The chemical problem at this site is that a binder has to satisfy a mixed surface: a strand with backbone groups available for hydrogen bonding, and a nearby helix that carries greasy side chains among polar and charged ones. The target is a chromate resistance protein from a Chloroflexota bacterium, possibly just one domain of it, and the binder is a 125-residue nanobody. Every structure here is a model, and every binding effect is predicted by scoring those models rather than measured.

Target sequence: MKWMTKSGLKVGRIGCAWLIARYIDHQPQFVFCDEADMPAEALRRGAILFHIDGSEYTREGTESSFEVLLRKSNLTKNPALVLLSHIVGTADVKTSPHQRPEGAGLRALCDGLGWRYPDDDNQIIVEGFSYYDSFYQWCERQVALGRN

Starting nanobody: DVQLVESGGGLVNPGGSLRLSCAASGRITSNTAMGWFRQAPGKEREFVVAIFPFGFSTDAVSLEGRFTISRDNAKNTVYLQINSLRPEDTAVYYCASPSPGTISGSTKEEYFDYWGQGTLVTVSS

Folding the sequences together gives this model.
Amino acid sequence: MKWMTKSGLKVGRIGCAWLIARYIDHQPQFVFCDEADMPAEALRRGAILFHIDGSEYTREGTESSFEVLLRKSNLTKNPALVLLSHIVGTADVKTSPHQRPEGAGLRALCDGLGWRYPDDDNQIIVEGFSYYDSFYQWCERQVALGRN
Amino acid sequence: DVQLVESGGGLVNPGGSLRLSCAASGRITSNTAMGWFRQAPGKEREFVVAIFPFGFSTDAVSLEGRFTISRDNAKNTVYLQINSLRPEDTAVYYCASPSPGTISGSTKEEYFDYWGQGTLVTVSS
Repeated sequence: MKWMTKSGLKVGRIGCAWLIARYIDHQPQFVFCDEADMPAEALRRGAILFHIDGSEYTREGTESSFEVLLRKSNLTKNPALVLLSHIVGTADVKTSPHQRPEGAGLRALCDGLGWRYPDDDNQIIVEGFSYYDSFYQWCERQVALGRN
Repeated sequence: DVQLVESGGGLVNPGGSLRLSCAASGRITSNTAMGWFRQAPGKEREFVVAIFPFGFSTDAVSLEGRFTISRDNAKNTVYLQINSLRPEDTAVYYCASPSPGTISGSTKEEYFDYWGQGTLVTVSS
């Protein structure tokens, strides 16, 4: 399937793309474009918008786009994904009720990717997916130890 | 050593479809990025579509989503599906990859170290 979001990727959009690629769509095509062009480009390509205001898979109240996407994809039965969603929610939404200490670290790493690759969102995804894979593995271990 | 061999080029009518193949050998794995580029007569070679580590892909925005890449890991082969062919799609199409073991998401030509010989696609006018 084709998925589209705003260029200049940050923690939330990297996380949503990771969730799509790992759990929702096993052959995703990602397109990153300027927000001004996005409605027309999404229609032309038949792409699903994510992490874009006014789209289905975007922030709702204190829920980050990652948390909304997780819930609407019926993935909340996976406690490691739920824990990861609280970390991403903390990193992406200032008013998040979860307040996970790991969120600041994840945000800092993703901001660093953006500064290393200011014009290459595909490279941000390739390296950012390694961050999310490792954090997901850490979340699985926390769940196994009852530390969620 | 890496070898890339393209096939499936030929003459097609406007509005038609074509599937190109790129058989990879050597140290290419499912985590090696693979890309398609094309060079029209008198023009510079341009990016078309790539598949990256972790199984996601991207295309050139100017191509309006008419170009799709897929990978068959069992055959170590990537495919380029071209739909709604237009006369301006006439070009030599090249398969390319970065060095194996490099985790690359770049679409810039200079990050691709290995290139096939190319296959010609001609769309009748």

Numbering runs sequentially along each chain, with no antibody scheme. At the start, the binder's CDR2 lies along the target strand Pro28 to Phe30 and reaches the helix that begins around Asn122, which CDR3 also touches. Each mutant is built on and compared with the best design so far, which I call the template.

The interaction made by the F56Y mutant is predicted to lose strength against the template. The binder's Phe56, in CDR2, packs against the target's Phe30, Asn122, Ile125 and Val126. Tyrosine keeps the ring but adds a hydroxyl, and the mutant has no reliable pose. My inference is that this largely nonpolar spot has little to offer a polar tip.

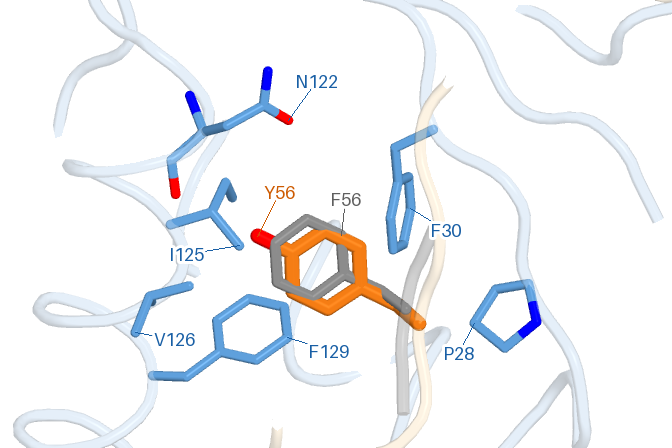
F56Y near the target's Phe30, Ile125 and Val126, with the old side chain gray, the new one orange and target residues blue. Here and below, any dashes link polar atoms that lie close in one sampled model; some don't hold up in repeat predictions, and the text doesn't count them.

If P53M, F54R, S57D and T58I are tested together, they should come out far behind the template. In CDR2, Pro53 grazes the target's Val126, Phe54 packs on Arg22, Val126 and Phe129, Ser57 pairs backbones with Pro28 and Phe30, and Thr58 hydrogen-bonds to the Phe30 backbone. The mutant cannot be placed confidently. Arginine next to the target's Arg22 looks unfavorable, but no single edit can be blamed.

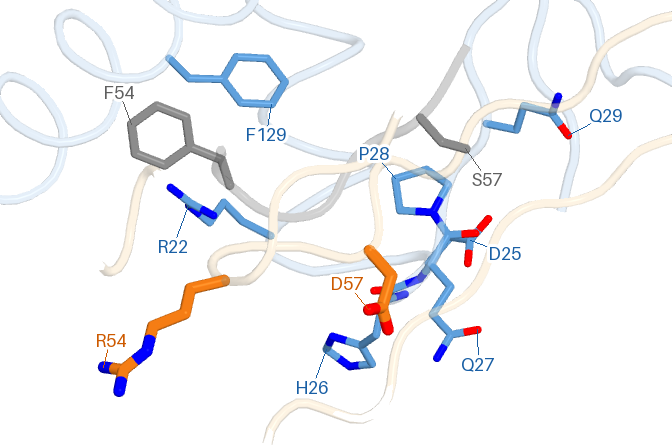
F54R and S57D laid onto the template's pose, near the target's Arg22, Pro28 and Gln29.

When G105D is introduced, the modelled complex is much weaker. Gly105, in CDR3, makes a backbone hydrogen bond to the target's Gln123, and with aspartate there no dependable pose emerges. Perhaps the loop as it sits here cannot accommodate the added side chain, though the contacts don't settle that.

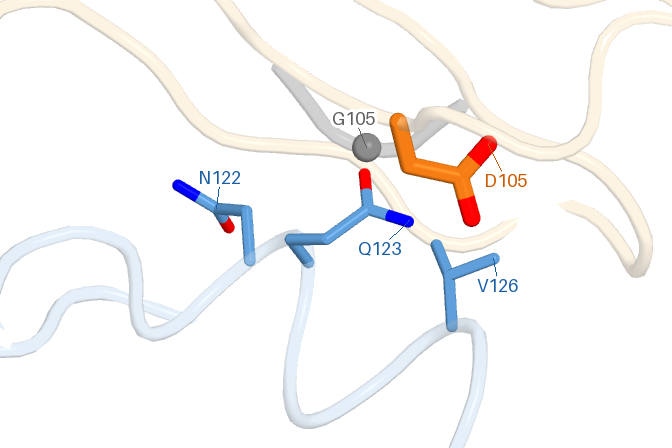
G105D laid onto the template's pose, beside the target's Asn122, Gln123 and Val126.

Predicted effect on affinity of T58F, S104T, G105D and T107Y together: beneficial. Phe58 gives up threonine's hydrogen bond to the target's Phe30 and packs on Asn122 and Val126. Tyr107 replaces a glancing contact with a hydrogen bond to Asp120 and packing on Asp120, Asn122 and Gln123. Thr104 only brushes Val126, while Asp105 keeps the backbone bond to Gln123 despite sitting near the like-charged Glu127.

The pose also shifts. The binder's Phe56 picks up Ala21, Pro28 and Phe129, while Phe54 loses Val126 and Phe129, and Phe52 loses Asn122. The two new rings are plausible contributors, but the gain belongs to the set, which includes an edit that fared badly alone. All four carry forward as the new template.

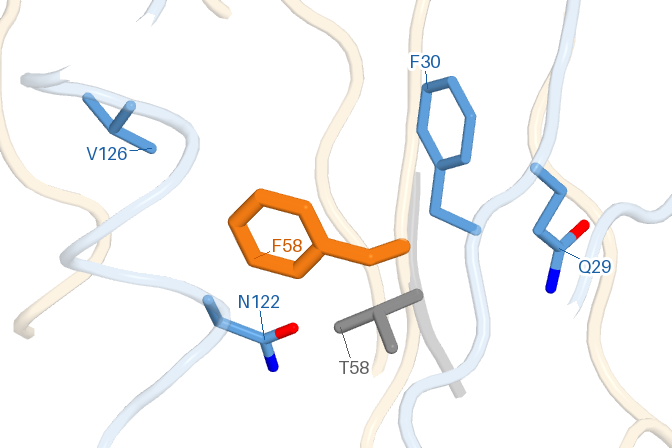
T58F with the target's Gln29, Phe30, Asn122 and Val126.

The mutant combining F52P, F54I, D59W and D105N is expected to lose a great deal of strength against the template, and its pose is unresolved. It removes the rings resting on the target's Val126 (Phe52) and Arg22 (Phe54), along with the carboxylate of Asp59, which bonds to Gln29 and Arg45 at the start. Proline also restricts the CDR2 backbone. Asn105 could in principle keep the backbone bond to Gln123, but its effect can't be separated out.

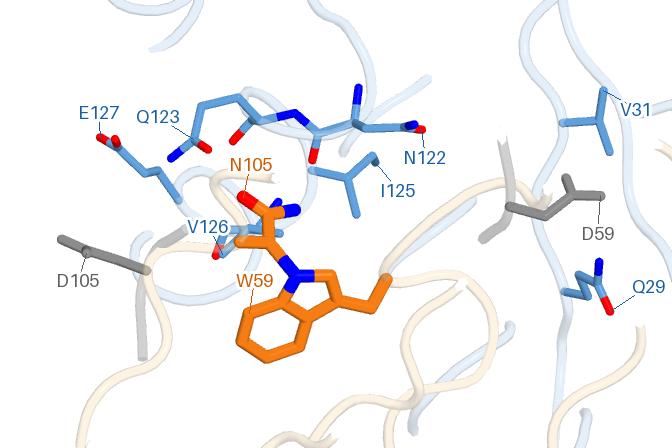
D105N and D59W laid onto the template's pose, near the target's Gln29, Asn122, Gln123 and Glu127.

If I103R is tested, it should come out far ahead of the template. In the shifted pose, Ile103 of CDR3 has no persistent partner, whereas arginine hydrogen-bonds to the target's Ser130. A long side chain with donors at its tip seems to suit this polar residue farther along the helix. Elsewhere, the binder's Ile51 gains packing on Gln27 and Asp59 a backbone bond to Asn122, while Val61 and Ser106 lose their bonds to Arg45 and Gln123. Arg103 joins the template.

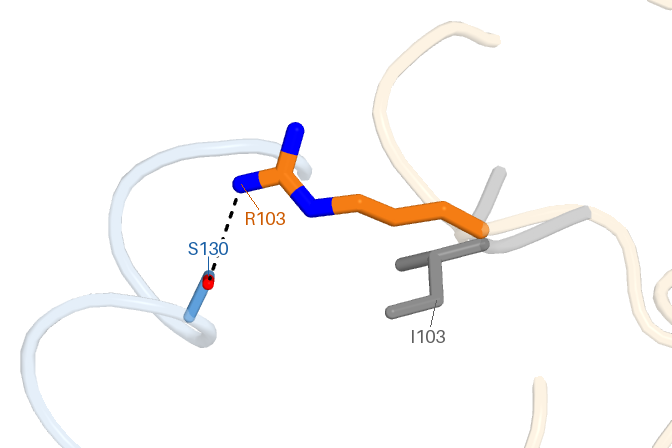
I103R with the target's Ser130.

When F56L is introduced, the predicted complex is much weaker. Phe56 now sits against the target's Pro28, Phe30, Ile125 and Phe129, bridging strand and helix. Leucine is hydrophobic too, yet gives no trustworthy pose. Taken with the tyrosine result, this suggests that the pocket selects for a flat, fully nonpolar ring.

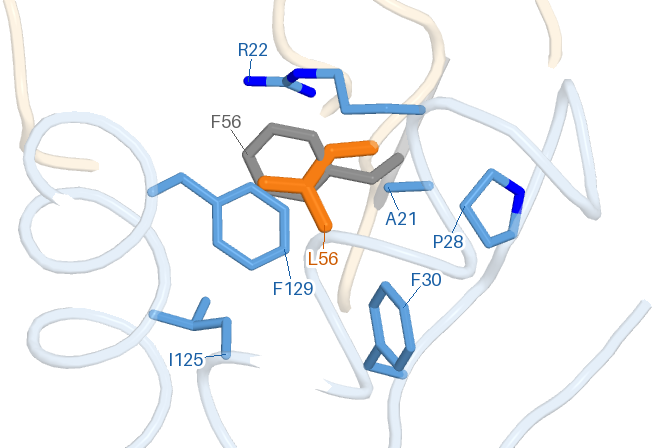
F56L among the target's Pro28, Phe30, Ile125 and Phe129.

Expected effect on affinity, G55V: strongly detrimental. Gly55 of CDR2 only skims the target's His26, Gln27 and Pro28, and the valine mutant finds no settled position. A branched side chain may crowd those residues, or the loop may need a backbone shape that glycine adopts easily. Light contact does not mean a position is free to change.

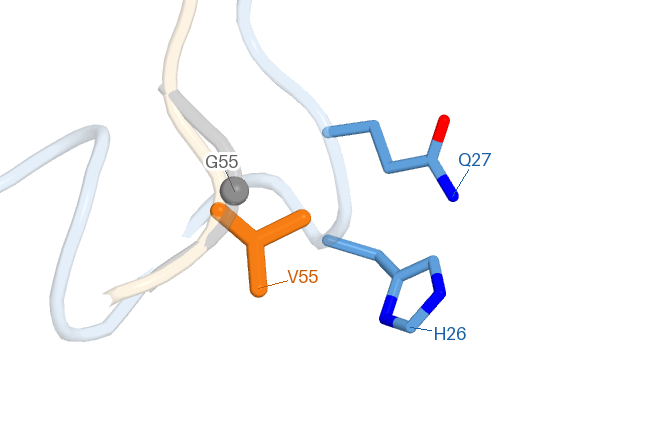
G55V beside the target's His26 and Gln27.

The interaction made with S57I, F58K, D105Y and Y107Q is computed to be far weaker than the template's. Ser57 pairs with the target strand and makes a further hydrogen bond to the Pro28 backbone, probably through a hydroxyl that isoleucine lacks. The rings at 58 and 107, both packed on Asn122, become flexible polar chains, and bulk arrives at 105 beside Gln123. There is no credible pose to show which matters most.

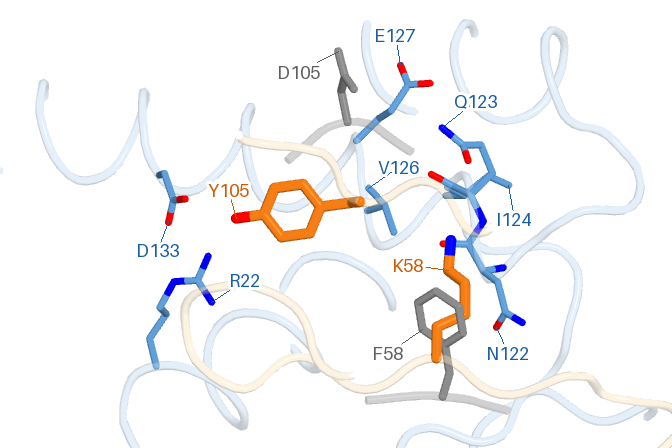
D105Y and F58K laid onto the template's pose, near the target's Asn122, Gln123, Val126 and Glu127.

If Y107R is tested, it should fall well behind the template. Arginine looks like a reasonable partner for the target's Asp120, but the mutant has no convincing pose. Tyr107 both hydrogen-bonds to that aspartate and packs on it, Asn122 and Gln123. I infer that a possible salt bridge is a poor substitute for a rigid ring that does both jobs.

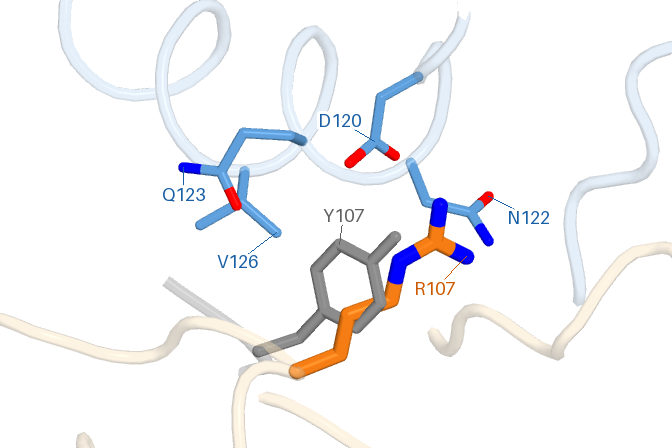
Y107R laid onto the template's pose, by the target's Asp120, Asn122 and Gln123.

When D105S is introduced, the modelled complex is about as tight as before. Serine keeps the backbone hydrogen bond to the target's Gln123, and the only contact lost is the binder's Ile51 on Gln27. So the carboxylate seems dispensable in this template, and removing its charge brings no clear benefit either. Asp105 stays.

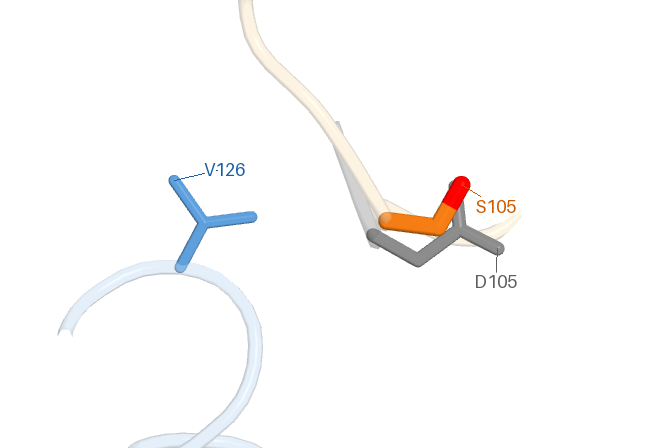
D105S near the target's Val126.

Predicted effect on affinity of F54Y, F56L, S57I and D59N together: strongly detrimental, with the pose left uncertain. These CDR2 positions contact the target's Arg22, the pocket around Phe30, the strand backbone and Asn122, respectively. F56L alone already causes a large predicted loss, so we learn little about the other three, even the conservative-looking ones at 54 and 59.

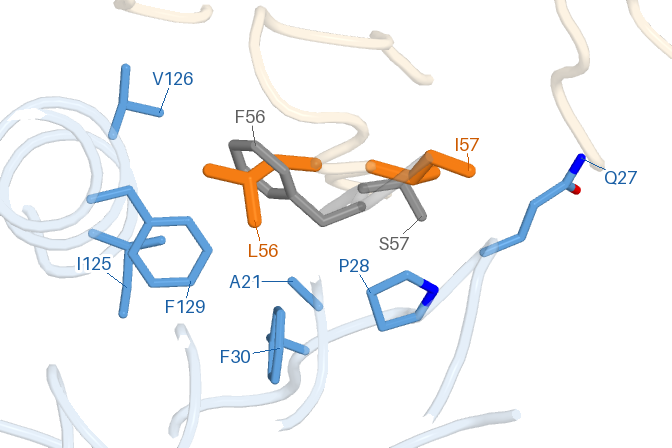
F56L and S57I near the target's Pro28, Phe30, Ile125 and Phe129.

The I51N mutant is predicted to lose much of the template's strength. Ile51, at the start of CDR2, packs on the target's Gln27. Asparagine might seem a natural partner for a glutamine, but no firm pose results. Since D105S loses the same contact at no clear cost, I suspect isoleucine matters more for supporting the binder's own loop.

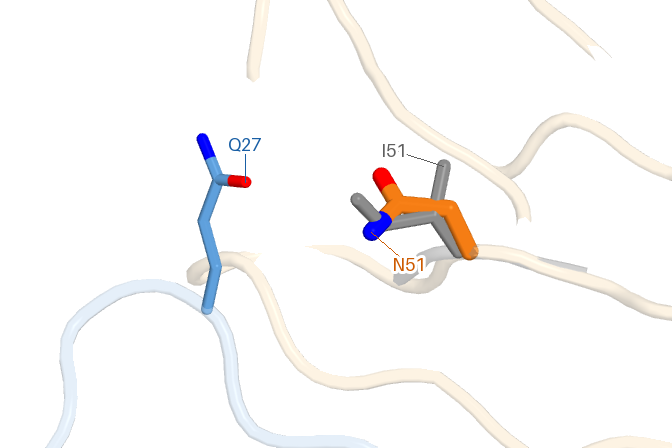
I51N beside the target's Gln27.

If F58T is tested, it should finish far behind the template. This restores the starting residue, removing the ring from the target's Asn122 and Val126, and the mutant no longer docks with confidence. Threonine bonded to the Phe30 backbone in the original pose, but the shifted arrangement apparently depends on the larger packing surface. This isolates Phe58 as important in the present template.

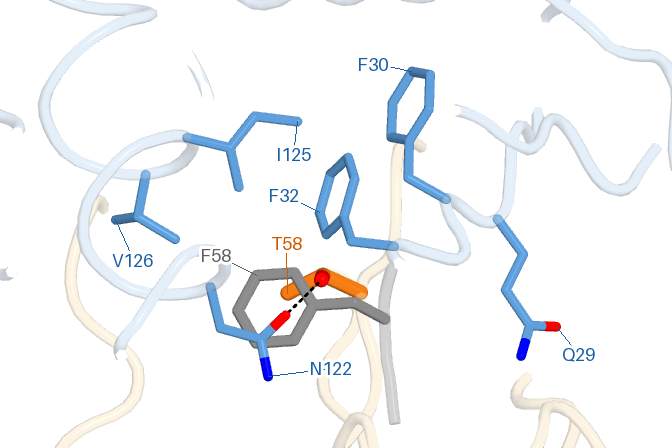
F58T with the target's Phe30, Asn122, Ile125 and Val126.

When R103G is introduced, the predicted complex is weaker. The hydrogen bond to the target's Ser130 disappears, and glycine makes no lasting contact. The binder's Ile51 also loses Gln27 and Asp59 loses Asn122, while Ser106 regains Gln123. This largely reverses the changes seen with I103R, which suggests that arginine helps set the wider interface as well as making its own bond.

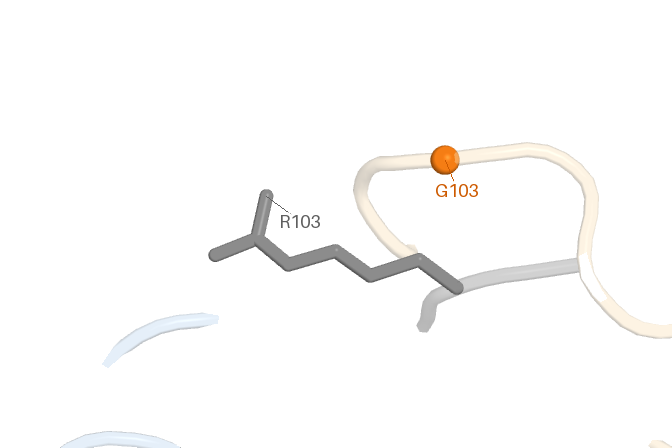
R103G with the template laid onto the mutant's pose, and no target residue close enough to draw.

Computed effect on affinity, I51F: strongly detrimental. Phenylalanine still packs on the target's Gln27, and the binder's Ser106 even gains a hydrogen bond to Gln123, so the contacts don't explain the loss. With both a smaller polar residue and a larger aromatic one faring badly, isoleucine's particular shape may be what the loop needs.

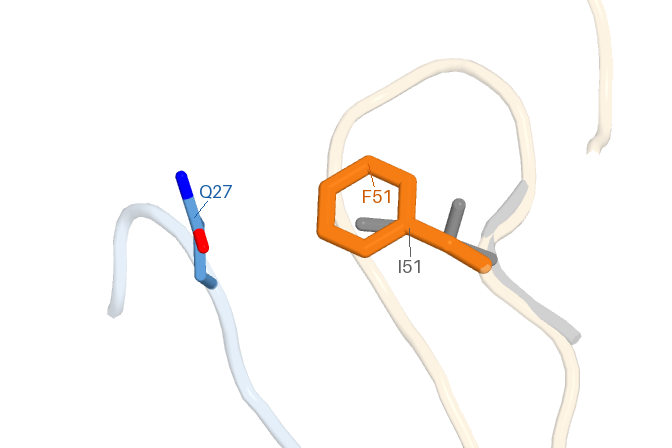
I51F beside the target's Gln27.

The best design overall carries T58F, I103R, S104T, G105D and T107Y. It is predicted to bind far better than the starting nanobody, and its interface is modelled with confidence.

Final sequence: DVQLVESGGGLVNPGGSLRLSCAASGRITSNTAMGWFRQAPGKEREFVVAIFPFGFSFDAVSLEGRFTISRDNAKNTVYLQINSLRPEDTAVYYCASPSPGTRTDSYKEEYFDYWGQGTLVTVSS

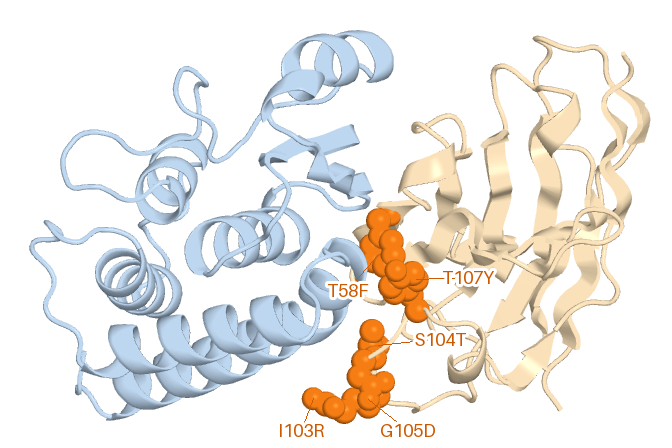
The whole final complex, with the target pale blue, the binder pale orange and the side chains that differ from the start as orange spheres.

For this target, the predictions favor a CDR2 that pairs with the exposed strand while laying aromatic rings against the helix. They favor phenylalanine at binder position 56, among the target's Pro28, Phe30, Ile125 and Phe129, and at 58, on Asn122 and Val126. Glycine at 55 and isoleucine at 51 are best retained. Ser57 supplies the strand pairing, and Phe52 and Phe54 add packing, although none of those three was changed alone.

In CDR3, the predictions favor arginine at 103 to reach the target's Ser130, and tyrosine at 107 to bond with Asp120 and cover Asn122 and Gln123. The binder's Lys108 adds a salt bridge to Asp120. Position 105 contacts Gln123 through the backbone and accepts aspartate or serine in the shifted pose, though aspartate fares badly in the starting design. They argue against a hydroxyl or leucine at 56, branching at 55, shrinking 58, removing the side chain at 103, and trading the ring at 107 for a positive charge.